# Nanobody design against a Bythopirellula rubrerythrin-type protein

Target, the rubrerythrin diiron-binding domain-containing protein from Bythopirellula (possibly one domain of it): MSLRIEEHAQIMAYLQVRYILAQAEKMRNFLRNFAEKQQRKASNDLLAGLFHEVNKHEKLLEQCLEDFELETTQDLLDTWIQFSGDDELEEAMASLSGVVEQNDDNVLEKLLHAEETLLRVYNQAHEQTSSERLQELFESLIELQDHHLRNIANCVSEYEEMRRG

Starting nanobody, numbered sequentially along the chain: QVQLVESGGGLVQAGGSLRLSCAASGFISSNSVFAWYRQAPGKEREWVAAIFVAGDVTRYADSVKGRFTISRDNAKNTVYLQMNSLKPEDTAVYYCNVLRLISGNRVESYWGQGTQVTVSA

Backbone model:
């Protein structure tokens, strides 16, 4: 099975890439729905604006992934990714789901953690794939997510200063 | 545990058709792929076709493209291989395989016992 082992490995790699993209989509849908709910509950305009930007960003990521289609060409699927991010994604979503009656500081901390987790997932996939097309996808996702994290961090800093002062 | 039972093999003349079935028992998730492999006497087992449960995406080996069709019946948890325009070189034991991704880095693999396909000249 030497030649057939490679074909089997390509099928496994393709299955794994589909799984990683599905986990990212699951997190994106969760964060979008979470942000919509928090925007409606927001105690001030700064927080409302923050959750509006989160919802907008998640829609951008969703479109990026929807426009991407995995080709059935063999050159996309010759790398097994050592992916360990699925437990972290589930933990981050569970943590946010428990925020029903927590104060704004706890919500912002858990949101930032969840968004950072998504960035780590994209970086892990990017570092281990040899596919040029997948590298371009993950590079785009990383750039969008990194910019988004900087925006969130700035908003959190502004909120913290407003409260103190 | 997943168990796979192949059926539908037999003897057929060149140019004929057969339809193989693979009935799965046990849990099959959307993170799974069914595949058909074949092994001719004295040769290594080779991949023939695959169908990914999510989206019913199909892939084929070059030697069977246009002649074979893989399909799935989710309600019956069964995968089919429609084999048309059969050639003597298609003679082999055909095996059903399932790969089930348990987590991002763990996969389970299950095999059936195989069904014989013989194509006479």
């Amino acid at each position: 099975m030497s030649l057939r082992i490679e074909e089997h490995a390509q099928i496994m790699a393709y299955l794994q890439v589909r799984y990683i993209l599905a986990q990212a989509e699951k997190m994106r849908n969760f964060l979008r729905n979470f942000a919509e709910k928090q925007q409606r509950k927001a105690s001030n305009d700064l927080l409302a604006g923050l959750f509006h930007e989160v919802n907008k960003h998640e829609k951008l990521l969703e479109q990026c992934l929807e426009d991407f289609e995995l080709e059935t060409t063999q050159d996309l699927l010759d790398t097994w990714i050592q992916f360990s991010g699925d437990d972290e994604l589930e933990e981050a979503m569970a943590s946010l789901s428990g925020v029903v009656e927590q104060n704004d500081d706890n919500v912002l901390e858990k949101l930032l953690h969840a968004e950072e987790t998504l960035l780590r997932v994209y970086n892990q996939a990017h570092e281990q794939t040899s596919s040029e097309r997948l590298q371009e996808l993950f590079e785009s996702l990383i750039e969008l997510q990194d910019h988004h994290l900087r925006n969130i961090a700035n908003c959190v800093s502004e909120y913290e200063e407003m409260r103190r002062g | 545990q997943v168990q796979l039972v192949e059926s539908g093999g037999g003897l057929v003349q060149a140019g004929g058709s057969l339809r193989l079935s693979c009935a799965a028992s046990g849990f099959i998730s959307s993170n799974s792929v069914f595949a058909w492999y074949r092994q001719a006497p004295g040769k290594e087992r080779e991949w023939v076709a695959a169908i990914f449960v999510a989206g019913d995406v199909t892939r084929y080996a070059d030697s069977v493209k246009g002649r074979f069709t893989i399909s799935r019946d989710n309600a019956k948890n069964t995968v089919y291989l429609q084999m048309n325009s059969l050639k003597p070189e298609d003679t082999a034991v055909y095996y059903c395989n399932v790969l089930r991704l348990i987590s991002g880095n763990r996969v389970e693999s299950y095999w059936g016992q195989g069904t014989q396909v013989t194509v006479s000249a």

Whatever this page says about structure or binding is computed, and none of it has been measured.

**Round 1.** The mutations are tryptophan in place of Phe52 (CDR2) and tyrosine in place of Leu99 (CDR3). With both, the binder's predicted hold on the target loosens greatly, and the reference stays as it was. In the reference, Phe52 packs against the target's Ile11, Tyr14, Leu15 and Arg18, while Leu99 covers His8 and Met12. The variant has no placement the model trusts. Both new side chains are larger, so crowding is a possible reason, but the round cannot say which mutation matters more.

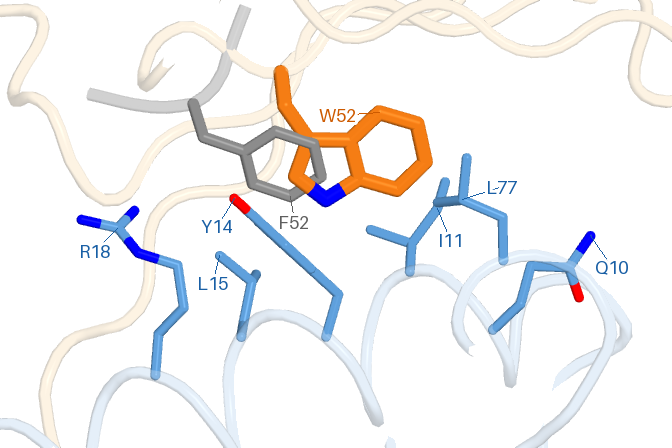
Tryptophan in place of Phe52, with the old side chain gray, the new one orange and the target's residues, including Ile11, Tyr14, Leu15 and Arg18, in blue. These views use one predicted model apiece and draw its polar contacts as dashes; the discussion ignores those that don't recur across predictions.

**Round 2.** The mutation is serine in place of Gly55, in CDR2. It seems to diminish predicted affinity severely, and the reference is kept. Gly55 only grazes the target's Arg18, and the variant again yields no reliable placement. So small a contact does not explain so large a drop. Glycine allows its backbone unusual freedom, and the loop may depend on that.

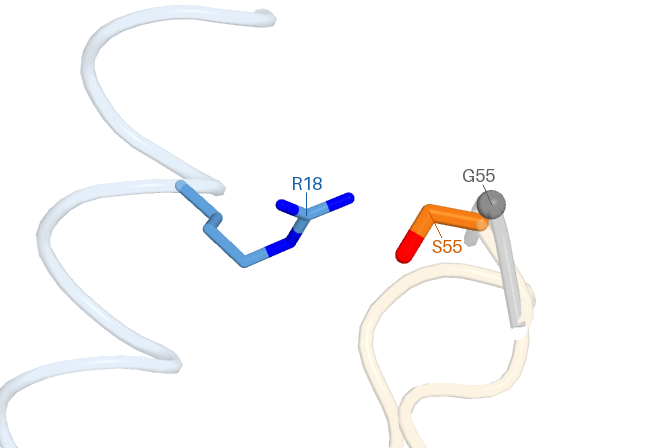
Serine in place of Gly55, laid onto the earlier design's pose, with the target's Arg18.

**Round 3.** The mutations are tyrosine in place of Ser32 and proline in place of Val33, neighbors in CDR1. Given this pair, the model would expect binding that is much diminished, so neither is carried forward. Val33 packs on the target's Ile11 and Leu15, and Ser32 lightly touches Leu15. With the pair in place, no dependable pose remains. Tyrosine adds bulk and proline stiffens the backbone; either could disturb the loop, and the two effects are not separated.

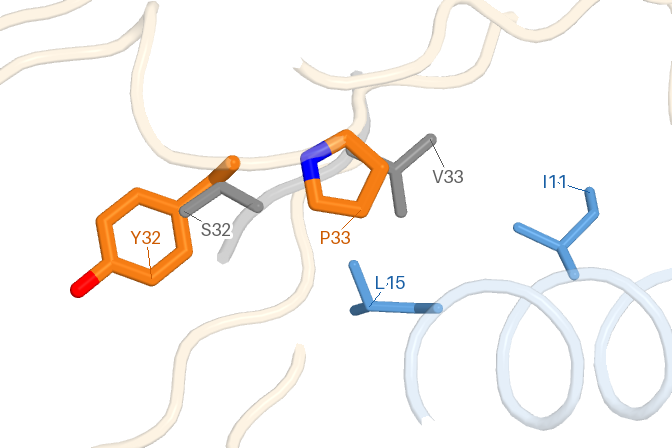
Tyrosine in place of Ser32 and proline in place of Val33, laid onto the earlier design's pose, with the target's Ile11 and Leu15.

**Round 4.** The mutation is phenylalanine in place of Leu101, in CDR3. In this variant, the predicted interaction with the target is weakened, and leucine stays. Leu101 packs on the target's Leu15 and Tyr19; phenylalanine keeps both and adds Gln16. Elsewhere, however, the binder's Val33 loses Ile11 and its Tyr37 loses His8. The bulkier ring may gain its own contact at its neighbors' expense.

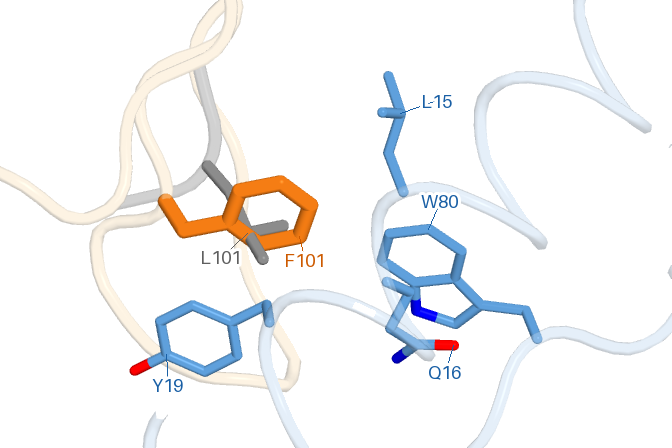
Phenylalanine in place of Leu101, with the target's Leu15, Gln16, Tyr19 and Trp80.

**Round 5.** The mutations are tryptophan in place of Gly55 and histidine in place of Arg59, both in CDR2. For this variant, we'd expect binding to be far weaker than the reference's, and both are dropped. Gly55 grazes the target's Arg18, and Arg59 lightly touches Tyr14, Thr72, Thr73 and Gln74. The model finds no trustworthy placement for the pair. Serine at position 55 fails alone in Round 2, so a side chain there may be enough to cause trouble, though the histidine's share is unknown.

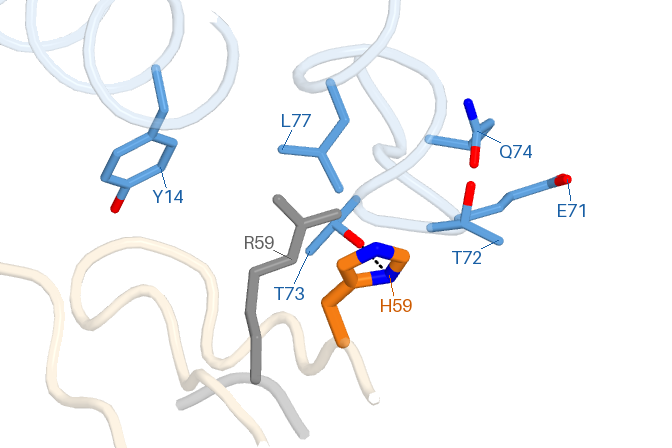
Histidine in place of Arg59, with target residues including Tyr14, Thr72, Thr73 and Gln74.

**Round 6.** The mutation is lysine in place of Ser32, in CDR1. With it, the binder's predicted hold on the target loosens greatly, and serine stays. Ser32 makes only slight contact with the target's Leu15, and the lysine variant has no pose to rely on. A long, charged side chain is a poor partner for a nonpolar leucine, which may be part of the reason.

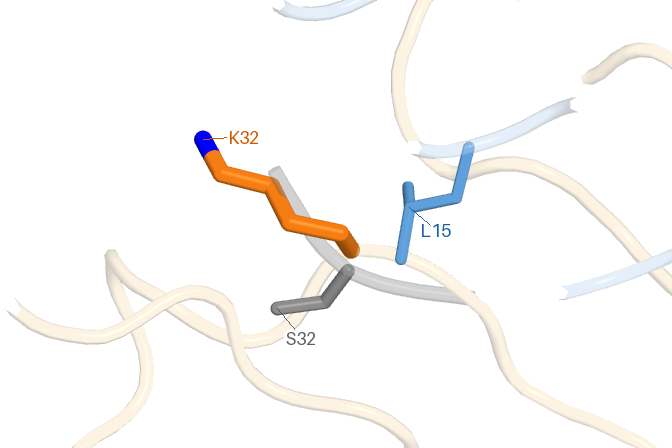
Lysine in place of Ser32, laid onto the earlier design's pose, with the target's Leu15.

**Round 7.** The mutation is leucine in place of Gly104, in CDR3. It seems to enhance predicted affinity, and the variant becomes the new reference. Gly104 has no side chain to offer; its backbone hydrogen-bonds to the target's Gln16 and Asp86. Leucine's backbone keeps Gln16 and exchanges Asp86 for Glu90, while its side chain packs among Tyr19, Ile20, Phe83, Leu89 and Val121. A nonpolar side chain suits such a largely nonpolar patch, which probably accounts for the gain.

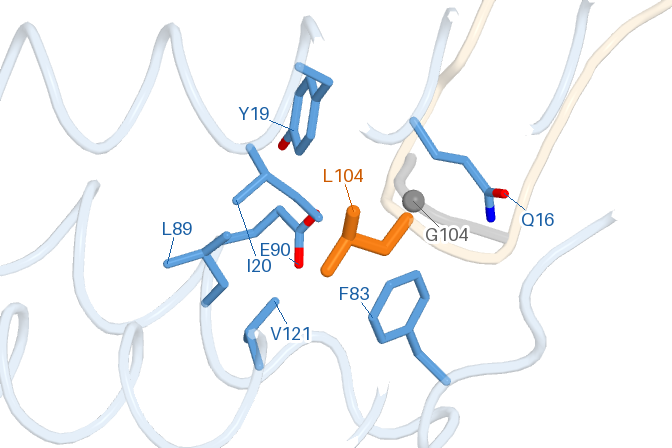
Leucine in place of Gly104, with the target's Gln16, Tyr19, Ile20, Phe83, Leu89, Glu90 and Val121.

**Round 8.** The mutations are phenylalanine in place of Asn31 (CDR1) and glutamate in place of Leu99 (CDR3). Given both, the model would expect binding that is improved, and both enter the reference. Asn31 packs on the target's Tyr19; phenylalanine also reaches Arg18 and Ala22. Leu99 packs on His8, Ile11 and Met12, whereas glutamate gives up Ile11 and hydrogen-bonds to His8. The wider aromatic contact and the new polar bond are both plausible contributors, but they arrive together. They also outweigh a loss, as the binder's Arg45 no longer forms its salt bridge with Glu7.

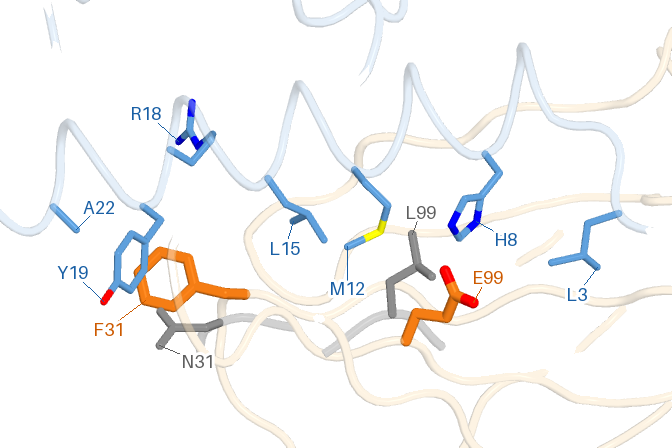
Phenylalanine in place of Asn31 and glutamate in place of Leu99, with target residues including His8, Met12, Arg18, Tyr19 and Ala22.

**Round 9.** The mutations are leucine in place of Arg59 (CDR2) and isoleucine in place of Ser103 (CDR3). In this variant, the predicted interaction with the target is greatly weakened, and the reference stands. Position 59 trades packing on the target's Leu76 for packing on Gln74. Ser103 hydrogen-bonds to Asp87 and packs on Glu90; isoleucine touches both acids but cannot hydrogen-bond through its side chain. Nearby, Leu104 loses its backbone bond to Glu90 and its packing on Leu89. Putting a nonpolar side chain beside two acids may be costly, though the change at 59 could also contribute.

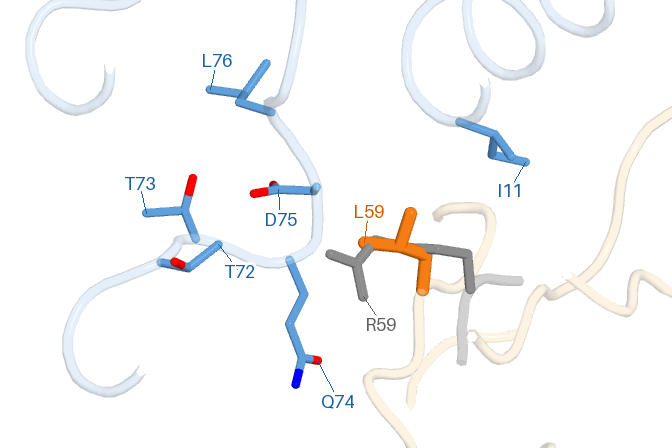
Leucine in place of Arg59, with target residues including Ile11, Gln74 and Leu76.

**Round 10.** The mutations are valine in place of Ala50 (CDR2) and alanine in place of Arg106 (CDR3). For this variant, we'd expect binding to be weaker than the reference's, so neither is kept. Position 50 grazes the target's Ile11 before and after. Arg106 forms a salt bridge with Asp87, while alanine only brushes Trp80. The lost charge pair is the likelier cause, but valine is not ruled out.

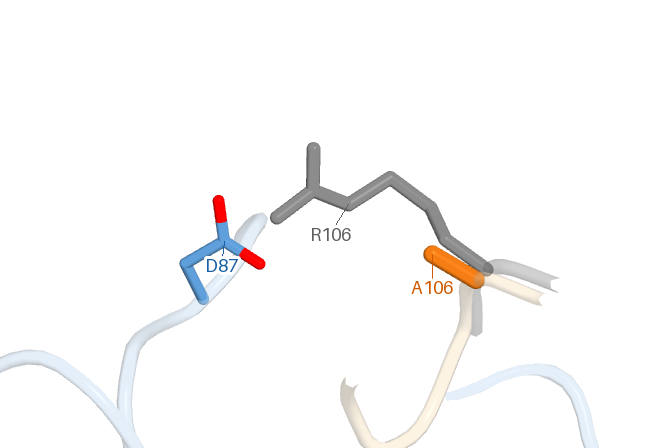
Alanine in place of Arg106, with the target's Asp87.

**Round 11.** The mutations are alanine in place of Phe31 and isoleucine in place of Ser32, both in CDR1. With them, the binder's predicted hold on the target loosens, and the reference is unchanged. Alanine still packs on the target's Arg18 and Tyr19 but loses Ala22, and position 32 merely grazes Leu15 either way. The whole pose shifts, and the binder's Val33 and Phe52 both lose Ile11. Alanine's small side chain may anchor the loop less well than phenylalanine, but isoleucine's part is unresolved.

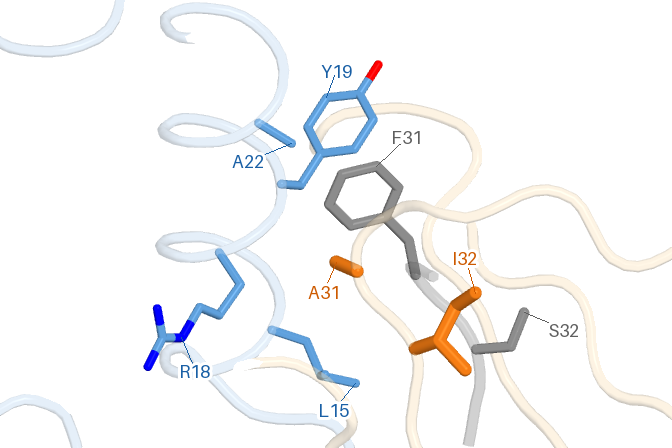
Alanine in place of Phe31 and isoleucine in place of Ser32, with the target's Leu15, Arg18, Tyr19 and Ala22.

**Round 12.** The mutation is valine in place of Ile102, in CDR3. It seems to leave predicted affinity about the same, and the reference keeps isoleucine. Ile102 has no steady contact with the target, and valine only grazes Tyr19. The two side chains are both nonpolar and similar in size, so a small effect is unsurprising.

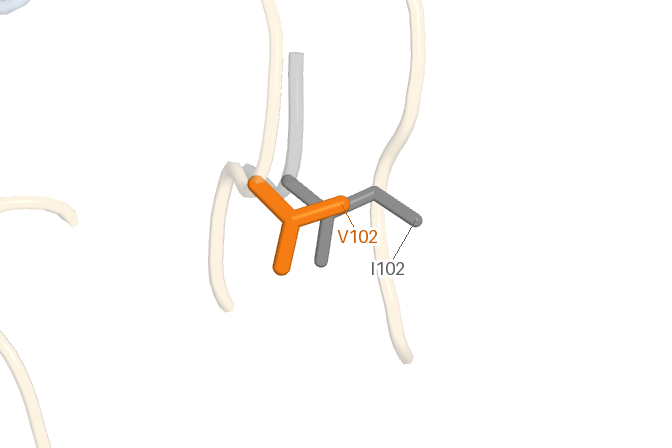
Valine in place of Ile102, with no target residue close enough to be drawn.

**Round 13.** The mutations are phenylalanine in place of Leu101 and glutamine in place of Asn105, both in CDR3. Given this pair, the model would expect binding that is much diminished, and both are dropped. Leu101 now packs on the target's Leu15, Gln16, Tyr19 and Trp80; phenylalanine gains Met12 but loses Trp80. The side chain of Asn105 hydrogen-bonds to the backbone of Phe83, and that of the longer glutamine bonds to the backbone of Ser84 instead. Leu104 also loses its backbone bond to Gln16 and its packing on Leu89 and Val121. Phenylalanine at 101 does poorly alone in Round 4, so it may contribute here, but the shares remain unknown.

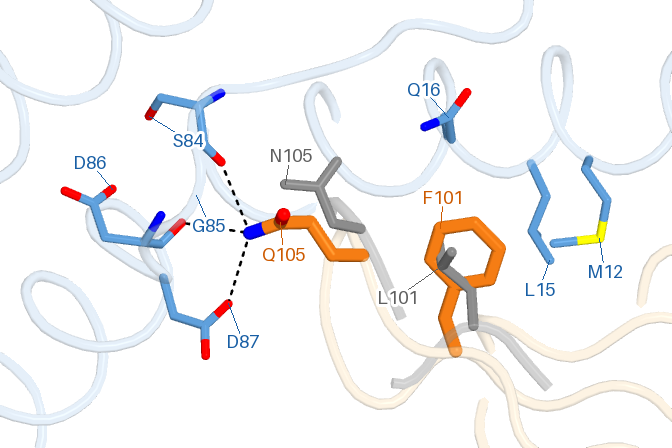
Phenylalanine in place of Leu101 and glutamine in place of Asn105, with target residues including Met12, Leu15, Gln16 and Ser84.

**Round 14.** The mutations are glutamate in place of Val57 (CDR2) and tyrosine in place of Leu104 (CDR3). In this variant, the predicted interaction with the target is weakened, and the reference remains. Val57 grazes the target's Tyr14 and Thr73, while glutamate packs on Thr72. Tyrosine keeps the nonpolar contacts of Leu104 and adds Gln23 and Asp86, but its backbone loses Glu90. The binder's Arg106 also loses its salt bridge with Asp87. Tyrosine's extra size and polarity may suit this patch less well, though glutamate could share the blame.

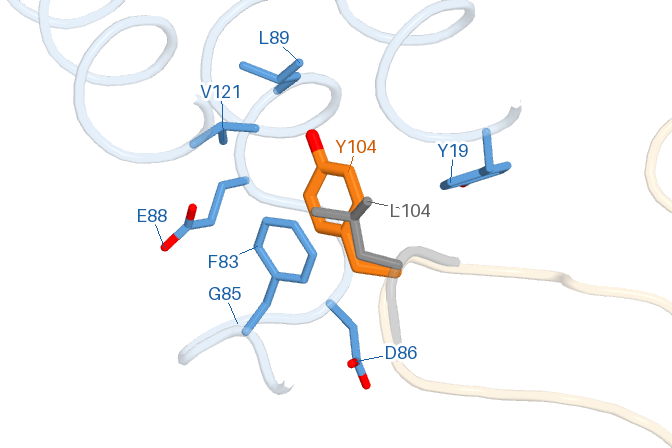
Tyrosine in place of Leu104, with target residues including Tyr19, Phe83, Asp86, Leu89 and Val121.

**Round 15.** The mutations are aspartate in place of Ser30 (CDR1) and proline in place of Phe52 (CDR2). For this variant, we'd expect binding to be stronger than the reference's, and both mutations are carried forward. Ser30 has no steady contact; aspartate lightly touches the target's Leu15 and Arg18. Phe52 packs on Ile11, Tyr14 and Leu15, of which proline keeps only Ile11. In return, the binder's Val33 gains His8 and Met12, and its Trp47 hydrogen-bonds to His8. Aspartate's negative charge near Arg18 may help, but the round does not separate it from proline.

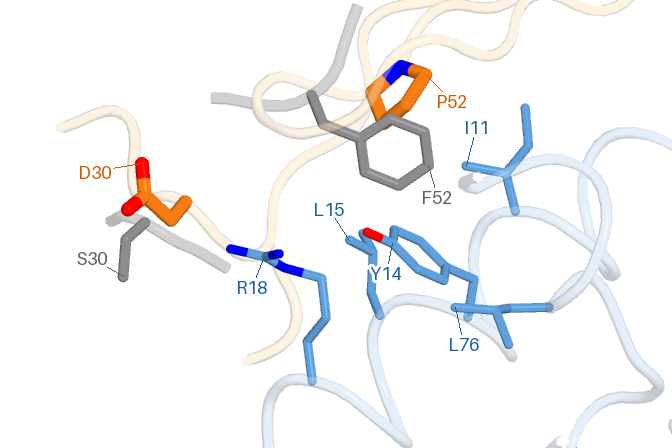
Aspartate in place of Ser30 and proline in place of Phe52, with target residues including Ile11, Tyr14, Leu15 and Arg18.

**Round 16.** The mutations are serine in place of Asp56 (CDR2) and phenylalanine in place of Leu104 (CDR3). With both, the binder's predicted hold on the target loosens, and the reference is kept. Asp56 grazes the target's Thr72, Thr73 and Gln74; serine has no steady contact. Phenylalanine keeps the backbone bonds to Gln16 and Glu90 but loses packing on Leu89 and Val121, gaining Gln16 and Ala125. The larger ring may fit the patch less neatly than leucine, although the loss of Asp56 could matter too.

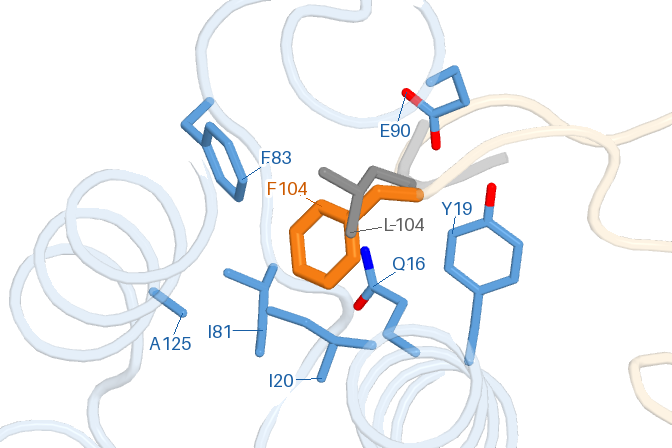
Phenylalanine in place of Leu104, with target residues including Gln16, Tyr19, Phe83, Glu90 and Ala125.

The best design is the Round 15 variant, predicted to bind far better than the start. It carries Asp30, Phe31, Pro52, Glu99 and Leu104: QVQLVESGGGLVQAGGSLRLSCAASGFISDFSVFAWYRQAPGKEREWVAAIPVAGDVTRYADSVKGRFTISRDNAKNTVYLQMNSLKPEDTAVYYCNVERLISLNRVESYWGQGTQVTVSA

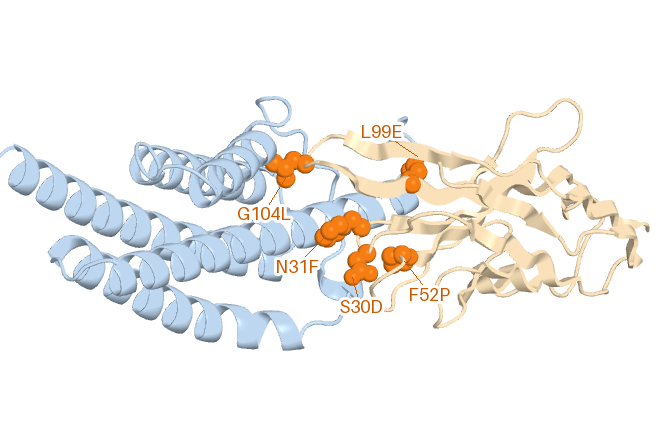
The whole final complex, with the target pale blue, the binder pale orange and the side chains that differ from the start shown as orange spheres.

## What this target wants from a binder

The predictions favor a CDR3 that mixes nonpolar and polar side chains. Position 104 carries much of the interface: leucine fills the patch around the target's Tyr19, Ile20, Phe83, Leu89 and Val121, and is the clearest single gain. Tyrosine and phenylalanine do worse there, though each is tried with a second mutation. At 101, leucine is favored over phenylalanine.

Around that core, polar partners seem worth keeping: Ser103 and Arg106 for Asp87, Asn105 for the backbone of Phe83, and Glu99 for His8. The evidence for each comes from paired mutations, so it is suggestive only.

In CDR1, the predictions favor an aromatic side chain at 31, against Arg18, Tyr19 and Ala22, and a small serine at 32, where lysine alone costs a great deal. Val33 is best left in place, and aspartate at 30 is promising but untested alone. In CDR2, Gly55 should stay glycine, and proline at 52 looks better than phenylalanine or tryptophan, again without a test by itself.

The changes to avoid are extra bulk at 101, any side chain at 55, and the loss of the polar groups that face the target's acidic residues.